# Reading a toxin's surface: a nanobody against a MazF-type endonuclease

One arginine stands out on this patch of the target. It is the only basic residue in a site made mostly of greasy side chains, with two glutamates nearby. A binder here has to satisfy oil, acid and base within a small area.

The target is the mRNA-degrading endonuclease toxin of a MazEF toxin-antitoxin module from Actinomycetes. In these systems the toxin cuts messenger RNA until its partner antitoxin restrains it. The binder is a nanobody, a single antibody domain that reaches its target mainly through three loops, CDR1, CDR2 and CDR3.

Every structure and every verdict below is computed, not measured. Whether any of these designs really binds is unknown.

Target sequence: MSLRRGEVWTLHGYPLPVVVVSGGMYNDQPQPHSVLAMPVLTAESLEAWTVPLADGQYAVVDRIRPYPKEDFRQRQRQIDARALAEVDTLLFKILATN

Starting nanobody: QVQLQESGGGLVQAGGSLRLSCAASGITISTYSMAWYRQTPGKQRERIAIISSSGRTEYVDSVKGRFTISRDDAKNTMYLQMNSLIPEDTAVYYCNLFRLGFDDVREFWGRGTQVTVSS

Modelled complex:
């Protein structure tokens, strides 16, 4: 199973889909058995670090975490380059700005 | 089992008022952000009002001054007071709850209630 950065997937055992944000170098390793991803909401939050994706969906950037590769079920779509760039920018801001 | 039940919709004349309620069961709303959305046929759902768990509110421009969102955590219920209604407010109104928890993200939607404003 190949998981690619920018793909939105449903997961077994999780209530929301996730968007994969780790790159192929990380994702294609046999270890770890996970990829880094963010939950996708259909509600816009006042209090969350979110990026609009499309079609009323939002990536929750500050909830980035590993998800087991074995839990990925159905690929829904690929997000566009604008959304990926915004995710990167916001994640870097969260991590590196005092 | 979480359920959200909207009520208070119906047919009303232009210039009239309605109060929508969203009653939650199976969860306690106090830590949730809550919102009202509306949808007309052929269009995407639009968030028109939101109230955070701390009580901070925002409205889209088309409803500012006419609609008021509120919450009563003791009754586990959110409200939308809709005044000075116009035909353009005709839509299905949905309540939404979400919470960005430490190790989970949760989101719930109601089934919707129809509001029809006649001229």
């Amino acid at each position: 199973m190949s998981l690619r950065r920018g793909e939105v997937w449903t997961l077994h055992g999780y209530p929301l889909p996730v968007v994969v944000v780790s790159g192929g170098m990380y994702n294609d390793q046999p270890q770890p058995h996970s990829v880094l991803a963010m939950p996708v909401l259909t509600a816009e939050s006042l209090e969350a670090w979110t990026v609009p994706l499309a079609d009323g969906q939002y990536a929750v950037v500050d909830r980035i975490r590993p998800y087991p590769k074995e839990d990925f079920r159905q690929r829904q779509r690929q997000i566009d380059a604008r959304a990926l760039a915004e995710v990167d920018t916001l994640l870097f801001k969260i991590l590196a700005t005092n | 089992q979480v359920q959200l039940q909207e009520s208070g919709g119906g047919l009303v004349q232009a210039g009239g008022s309605l109060r929508l309620s969203c009653a939650a069961s199976g969860i306690t709303i106090s830590t949730y952000s809550m919102a009202w959305y509306r949808q007309t046929p052929g269009k995407q759902r639009e968030r028109i009002a939101i109230i955070s768990s701390s009580g901070r509110t925002e409205y889209v421009d088309s409803v500012k001054g006419r609609f008021t969102i509120s919450r009563d955590d003791a009754k586990n219920t959110m409200y939308l007071q809709m005044n000075s209604l116009i035909p353009e407010d005709t839509a299905v109104y949905y309540c939404n709850l979400f919470r960005l928890g430490f190790d989970d993200v949760r989101e719930f939607w109601g089934r919707g209630t129809q509001v029809t404003v006649s001229s």

Residue numbers run sequentially along each chain and do not follow an antibody numbering scheme.

## The starting interface

The arginine is the target's Arg63. In the starting model, the backbone of the binder's Leu100 and Gly101, both in CDR3, hydrogen-bonds to it. Leu100 also packs on the target's Leu41 and Val60, while Phe98 covers Ala43 and Ser45. Further along CDR3, the binder's Glu107 hydrogen-bonds to the target's Thr42. CDR2 lies over the target's Leu46 through Ile50, Arg56 and Glu58. From the framework, Tyr37 and Arg47 reach the backbone of the target's Glu44. This design is the first current lead.

## The CDR3 tip, Leu41 and Arg63

What happens if the CDR3 tip turns polar, with Leu100→Asn and Gly101→Asn, alongside Ile50→Met and Ser54→Arg in CDR2? The set is predicted to be damaging, and the lead stays. Leu100 had packed on the target's Leu41 and Val60, and Ile50 on Leu46; Ser54 had no steady contact. The variant cannot be placed reliably, so its new contacts are unreadable. One likely cost is polar Asn100 facing a greasy surface, though four swaps came together.

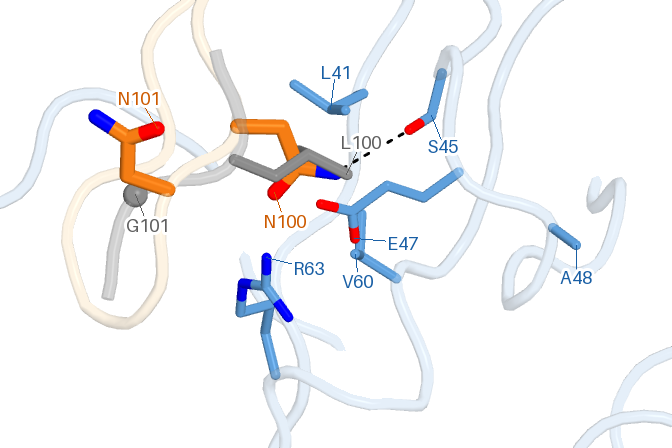
Leu100→Asn and Gly101→Asn near the target's Leu41, Val60 and Arg63, with the old side chains gray, the new ones orange and the target's residues blue. Only one of the repeated predictions is pictured each time, with dashes for its possible hydrogen bonds; the text follows the consensus of the predictions, so the two can differ.

Can the neighboring CDR3 position carry a charge? This trial combines Phe98→Asp with Asp103→Glu, also in CDR3, and Ser53→Lys in CDR2. Predicted binding is weaker, and the lead is unchanged. Phe98 had packed on the target's Ala43 and Ser45, Asp103 only grazed Arg65, and Ser53 touched nothing steadily. No dependable model shows what replaced them. Losing a large aromatic contact for a small charged group may be part of the cost.

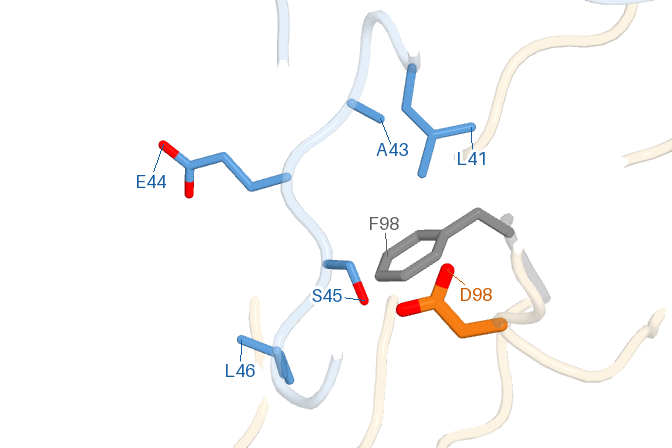
Phe98→Asp near the target's Ala43, Glu44 and Ser45.

Would a bigger greasy group at the tip do better, with Leu100→Phe alone? It is computed to be unfavorable, so Leu100 stays. That leucine packs on the target's Leu41 and Val60 while its backbone holds Arg63. The new arrangement is not modelled with confidence, but the ring may simply be too bulky to keep the same grip.

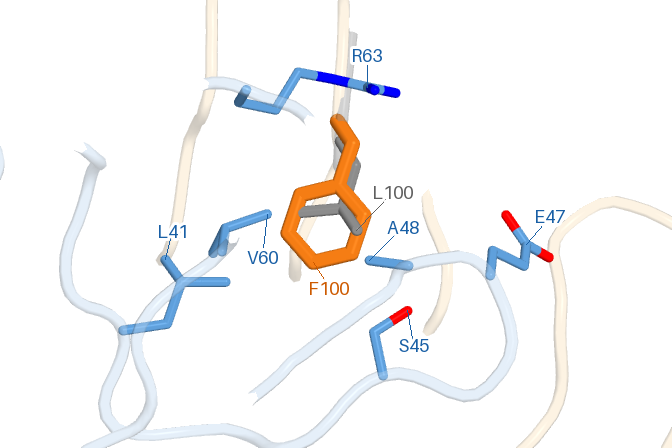
Leu100→Phe near the target's Leu41, Val60 and Arg63.

## CDR2 over Glu47, and its CDR3 neighbors

Does CDR2 need the hydroxyl of Ser52? With Ser52→Ala alone, predicted binding is essentially level, and the swap is not carried forward. Ser52 had only brushed the target's Glu47. Ala52 packs on it, and the binder's Ser54 gains a hydrogen bond to the same glutamate. The contacts look slightly richer, yet they do not explain why the ranking stays flat.

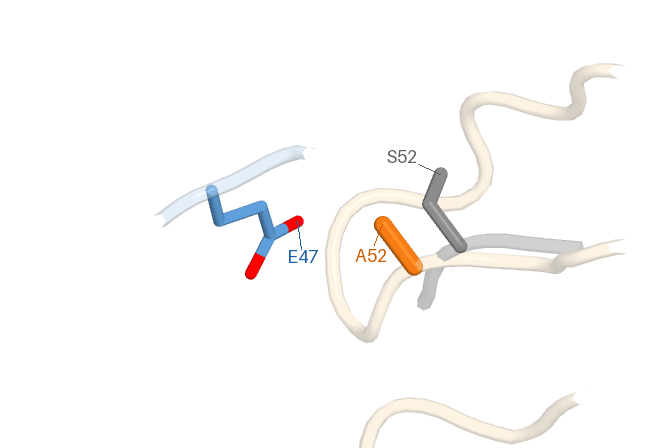
Ser52→Ala near the target's Glu47.

What if the same position grows instead, as Ser52→Leu, together with Gly101→Phe and Asp103→Glu in CDR3? The combination is predicted to diminish binding, and the lead holds. Before the swaps, Ser52 and Asp103 made only light contact with the target's Glu47 and Arg65, while Gly101 gave Arg63 a backbone hydrogen bond. The altered loops have no trustworthy placement. Bulk at Gly101, which has no side chain of its own, may disturb that bond, but the trial cannot isolate it.

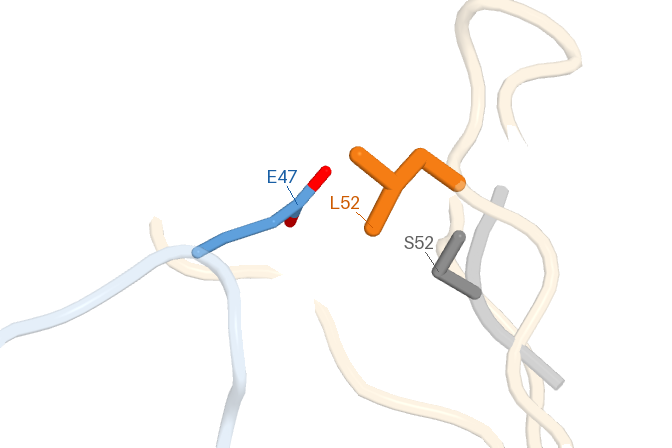
Ser52→Leu near the target's Glu47.

Can the CDR3 tip be reshaped with greasy groups only? Here Phe98→Leu and Leu100→Ile join Ser52→Ala. The set is predicted to be advantageous, and all three swaps enter the current lead. Leu98 now packs on the target's Leu41 and Ser45, where Phe98 had covered Ala43 and Ser45. Ile100 packs on Val60 and Arg63 but gives up Leu41 and its backbone bond to Arg63. Elsewhere, the binder's Arg47 loses its bond to Glu44, and Arg56 its packing on Leu46. The contact changes do not account for the gain. Since Ser52→Ala alone was neutral, the CDR3 pair probably matters, but the two cannot be separated.

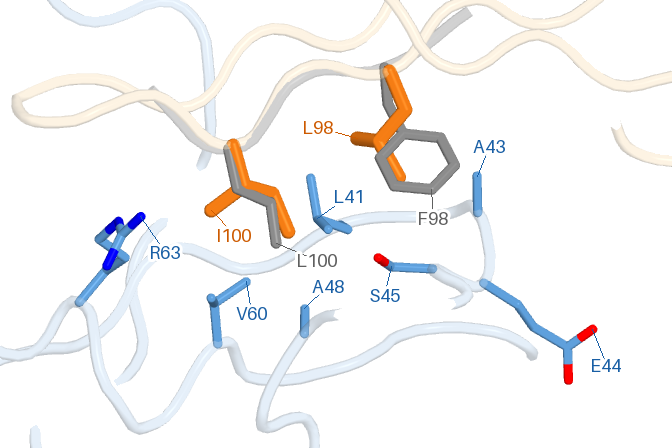
Phe98→Leu and Leu100→Ile near the target's Leu41, Ser45, Val60 and Arg63.

How much change can the two ends of this surface absorb? The trial joins Ile50→Arg in CDR2 with Asn96→Met and Glu107→Asp in CDR3. Predicted binding is far weaker, and the lead remains. Ile50 had packed on the target's Leu46, and Asn96 had grazed Ala43. Glu107 had packed on Leu41 and Thr42 and hydrogen-bonded to Thr42. The variant's own contacts cannot be trusted. A charge replacing the greasy Ile50 is one plausible problem; the shorter acid at 107 is another.

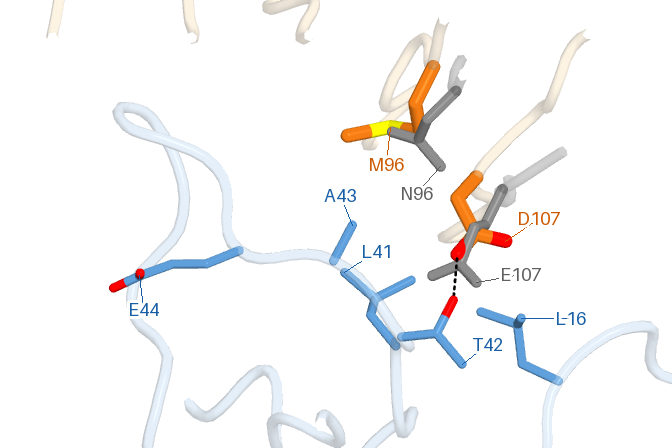
Asn96→Met and Glu107→Asp near the target's Leu41, Thr42 and Ala43.

## CDR1 and the acidic edge

Could CDR1, so far idle, be trimmed? The swaps are Thr31→Gly, Tyr32→Asn and Ser33→Ala. Together they are predicted to boost binding, and they join the lead. None of the three original residues had a steady contact, and only Ala33 now brushes the target's Glu47. The larger changes are in CDR2: Ala52 packs on Glu47, and Ser53 hydrogen-bonds to it through both backbone and side chain. Ile100 loses its packing on Val60. Smaller CDR1 side chains may let the loops settle closer to Glu47, though no single swap can take the credit.

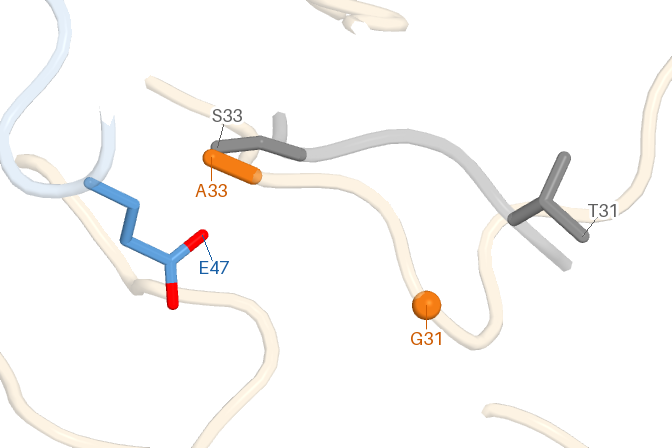
Thr31→Gly and Ser33→Ala near the target's Glu47.

What does reversing a charge do at the edge of CDR2, with Glu58→Lys alone? It is computed to be favorable, and Lys58 becomes part of the lead. Glu58 had packed on the target's Leu46. Lys58 keeps that packing and adds a salt bridge with Glu44. Opposite charges attract, which is the likely reason for the gain, and here one swap accounts for all of it.

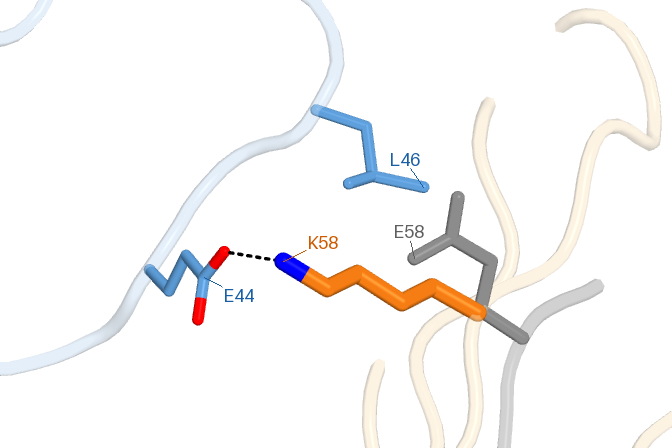
Glu58→Lys near the target's Glu44 and Leu46.

## Across CDR2 and CDR3

Can a slimmer CDR2 base pair with a larger CDR3 tip? The swaps are Ile50→Val and Ser54→Asp in CDR2, and Ile100→Phe in CDR3. Predicted binding is weaker, so none is kept. Val50 still packs on the target's Leu46 but drops Glu44. Phe100 packs on Leu41, Ser45, Ala48 and Arg63, where Ile100 had made lighter contact, and the binder's Asp104 gains a backbone bond to Arg63. Against that, Asp54 sits near Glu47, and Lys58 loses its salt bridge. Repulsion between the two acids is a reasonable suspect, though not an isolated one.

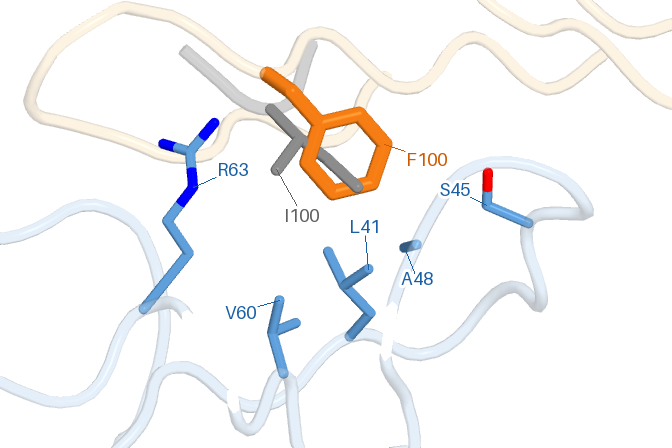
Ile100→Phe near the target's Leu41, Ala48, Val60 and Arg63.

Does Ile50→Val fare differently in other company, namely Asn96→Ile, Arg99→Tyr and Asp104→Glu, all in CDR3? This set is predicted to be advantageous, and all four swaps are carried forward. Val50 again keeps the target's Leu46 and gives up Glu44. Ile96 only grazes Ala43, as Asn96 did, and positions 99 and 104 have no steady contact before or after. Ala33 gains the most, packing on Ser45 and Glu47 with a backbone bond to Glu47, while Trp109 loses its packing on Ala43. The contacts do not show which swap brings the benefit.

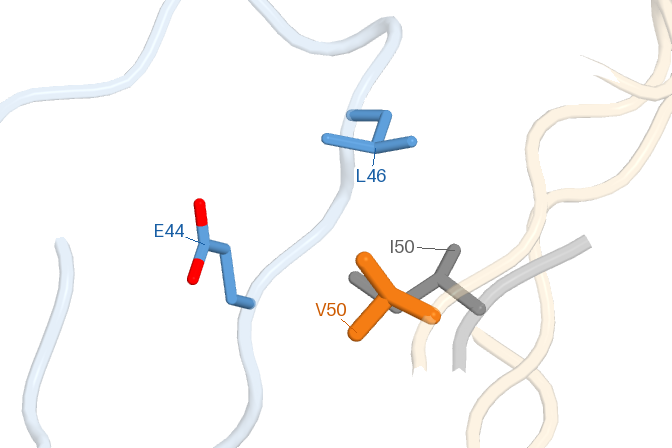
Ile50→Val near the target's Glu44 and Leu46.

Is the acid at the far end of CDR3 needed, or would grease do, as in Glu107→Leu alone? The swap is predicted to be severely damaging, and Glu107 stays. It packs on the target's Leu41 and Thr42, and its side chain hydrogen-bonds to Thr42 and to the backbone of Thr42 and Ala43. Although the variant's pose is unreliable, a leucine side chain cannot make hydrogen bonds, which probably explains much of the loss.

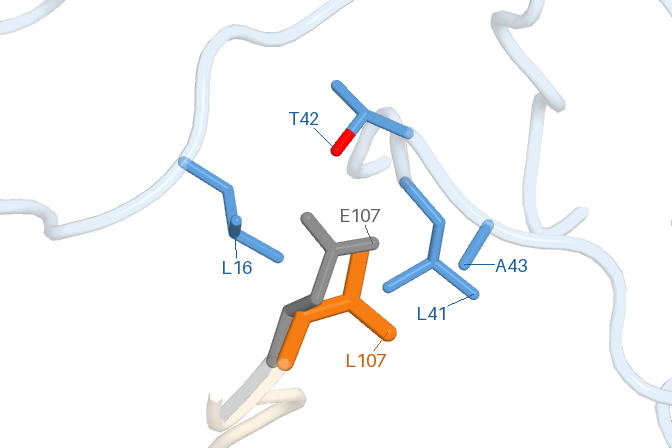
Glu107→Leu, laid onto the earlier design's pose, near the target's Leu41, Thr42 and Ala43.

Do aromatic rings suit this surface? Lys58→Phe, Ile100→Tyr and Glu107→Phe are tried with Ala33→Ser in CDR1. Predicted binding falls sharply, and the lead stands. The swaps replace Lys58's salt bridge with the target's Glu44, Ile100's packing on Ala48, Val60 and Arg63, and Glu107's bonds around Thr42. Ala33 had packed on Ser45 and Glu47. No new contact can be read with confidence. Phe107, like leucine, lacks a side chain that can hydrogen-bond, and that alone might be costly.

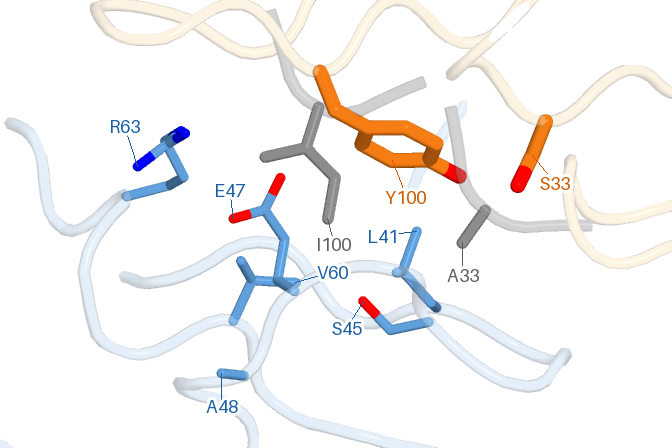
Ala33→Ser and Ile100→Tyr near the target's Ser45, Glu47, Val60 and Arg63.

## Around Leu46 and Glu47

Would longer, more polar side chains grip the acidic edge? The swaps are Asn32→Lys in CDR1 with Val50→Gln and Ala52→Arg in CDR2. They are computed to be strongly unfavorable, and the lead is kept. Gln50 does hydrogen-bond to the backbone of the target's Glu44 and Leu46, and Arg52 packs on Glu47. But Lys32 touches nothing steadily, Ala33 loses Ser45 and its backbone bond to Glu47, and Lys58 loses its salt bridge. The added bulk may push neighboring contacts away.

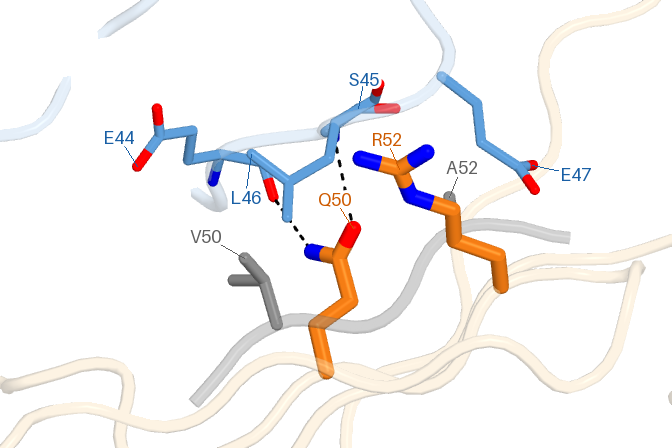
Val50→Gln and Ala52→Arg near the target's Glu44, Leu46 and Glu47.

Can the loops take a new mix of sizes: Gly31→Val in CDR1, Ala52→Gly in CDR2, and Ile96→Thr and Ile100→Pro in CDR3? Predicted binding is much weaker, and nothing is adopted. Ala52 had packed on the target's Leu46 and Glu47, and Ile100 on Ala48, Val60 and Arg63; Gly31 and Ile96 made only light contact. The new pose is too uncertain to interpret. Glycine has no side chain to replace Ala52's packing, which may be one loss among several.

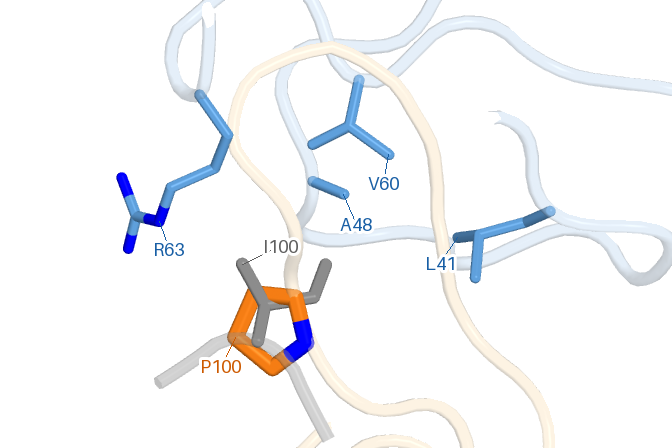
Ile100→Pro, laid onto the earlier design's pose, near the target's Ala48, Val60 and Arg63.

Is there room for more bulk in CDR1, with Asn32→Arg and Ala33→Val, plus Arg56→Tyr in CDR2? The set is predicted to be highly damaging, and the lead is untouched. Val33 still packs on the target's Glu47 but loses Ser45 and the backbone bond. Tyr56 packs on Leu46, replacing Arg56's hydrogen bond to that residue's backbone. Arg32 finds no steady contact, and Ile100 loses Ala48 and Val60. Valine's extra size may be what unsettles the tight fit at 33, but the swaps are not separated.

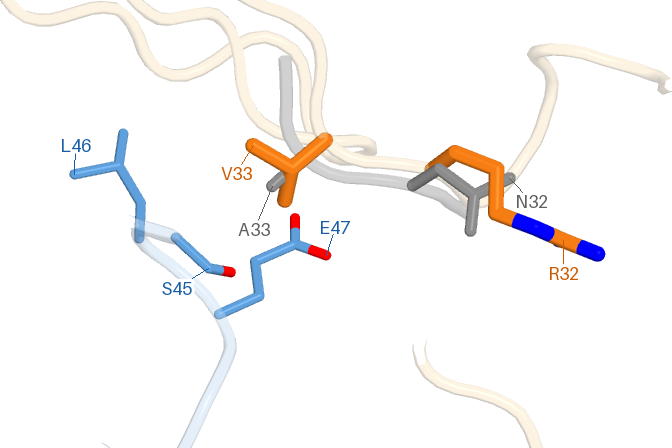
Asn32→Arg and Ala33→Val near the target's Ser45, Leu46 and Glu47.

The overall best is therefore the lead that took in Ile50→Val, Asn96→Ile, Arg99→Tyr and Asp104→Glu. It is predicted to bind far better than the starting design.

Best design: QVQLQESGGGLVQAGGSLRLSCAASGITISGNAMAWYRQTPGKQRERIAVIASSGRTKYVDSVKGRFTISRDDAKNTMYLQMNSLIPEDTAVYYCILLYIGFDEVREFWGRGTQVTVSS

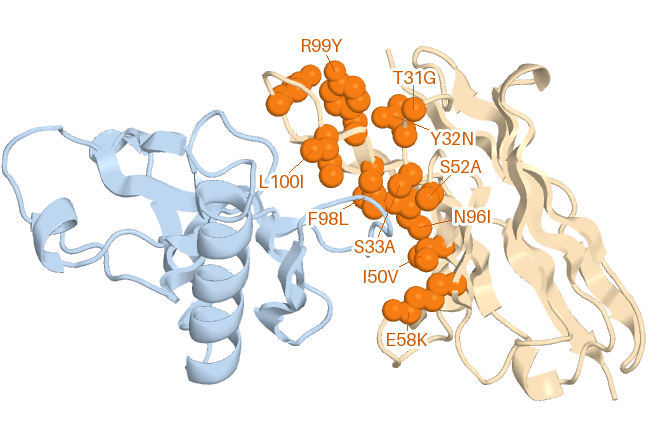
The whole final complex, with the target pale blue, the binder pale orange, and the side chains that differ from the start shown as orange spheres.

## What this target wants from a binder

The clearest lessons come from single swaps. The predictions favor a glutamate at binder position 107, bonded around the target's Thr42: leucine alone is very costly, and aspartate and phenylalanine appear only in losing sets. They also favor a lysine at 58, which pairs with the target's Glu44 while still covering Leu46.

At position 100, a branched greasy side chain, leucine or isoleucine, suits the surface around Val60 and Arg63. Phenylalanine alone is worse, and asparagine, tyrosine and proline all sit in losing combinations. Glycine at 101, which bonds to Arg63 through its backbone, looks worth keeping, though its replacements were never tested alone.

Other preferences are more tentative. Position 50 seems to want a compact greasy group over Leu46, and valine appears in both a winning and a losing set. Alanine works at 33 and 52 near Glu47, while larger groups there appear only in losing sets. Leucine at 98 belongs to a winning set.

What to avoid, on these predictions, is new acid beside Glu47, bulk in the tight spots of CDR1 and CDR2, and the assumption that any positive charge will help near the glutamates. Lysine at 58 does, but the sets that put arginine at 32, 50, 52 or 54 all lose.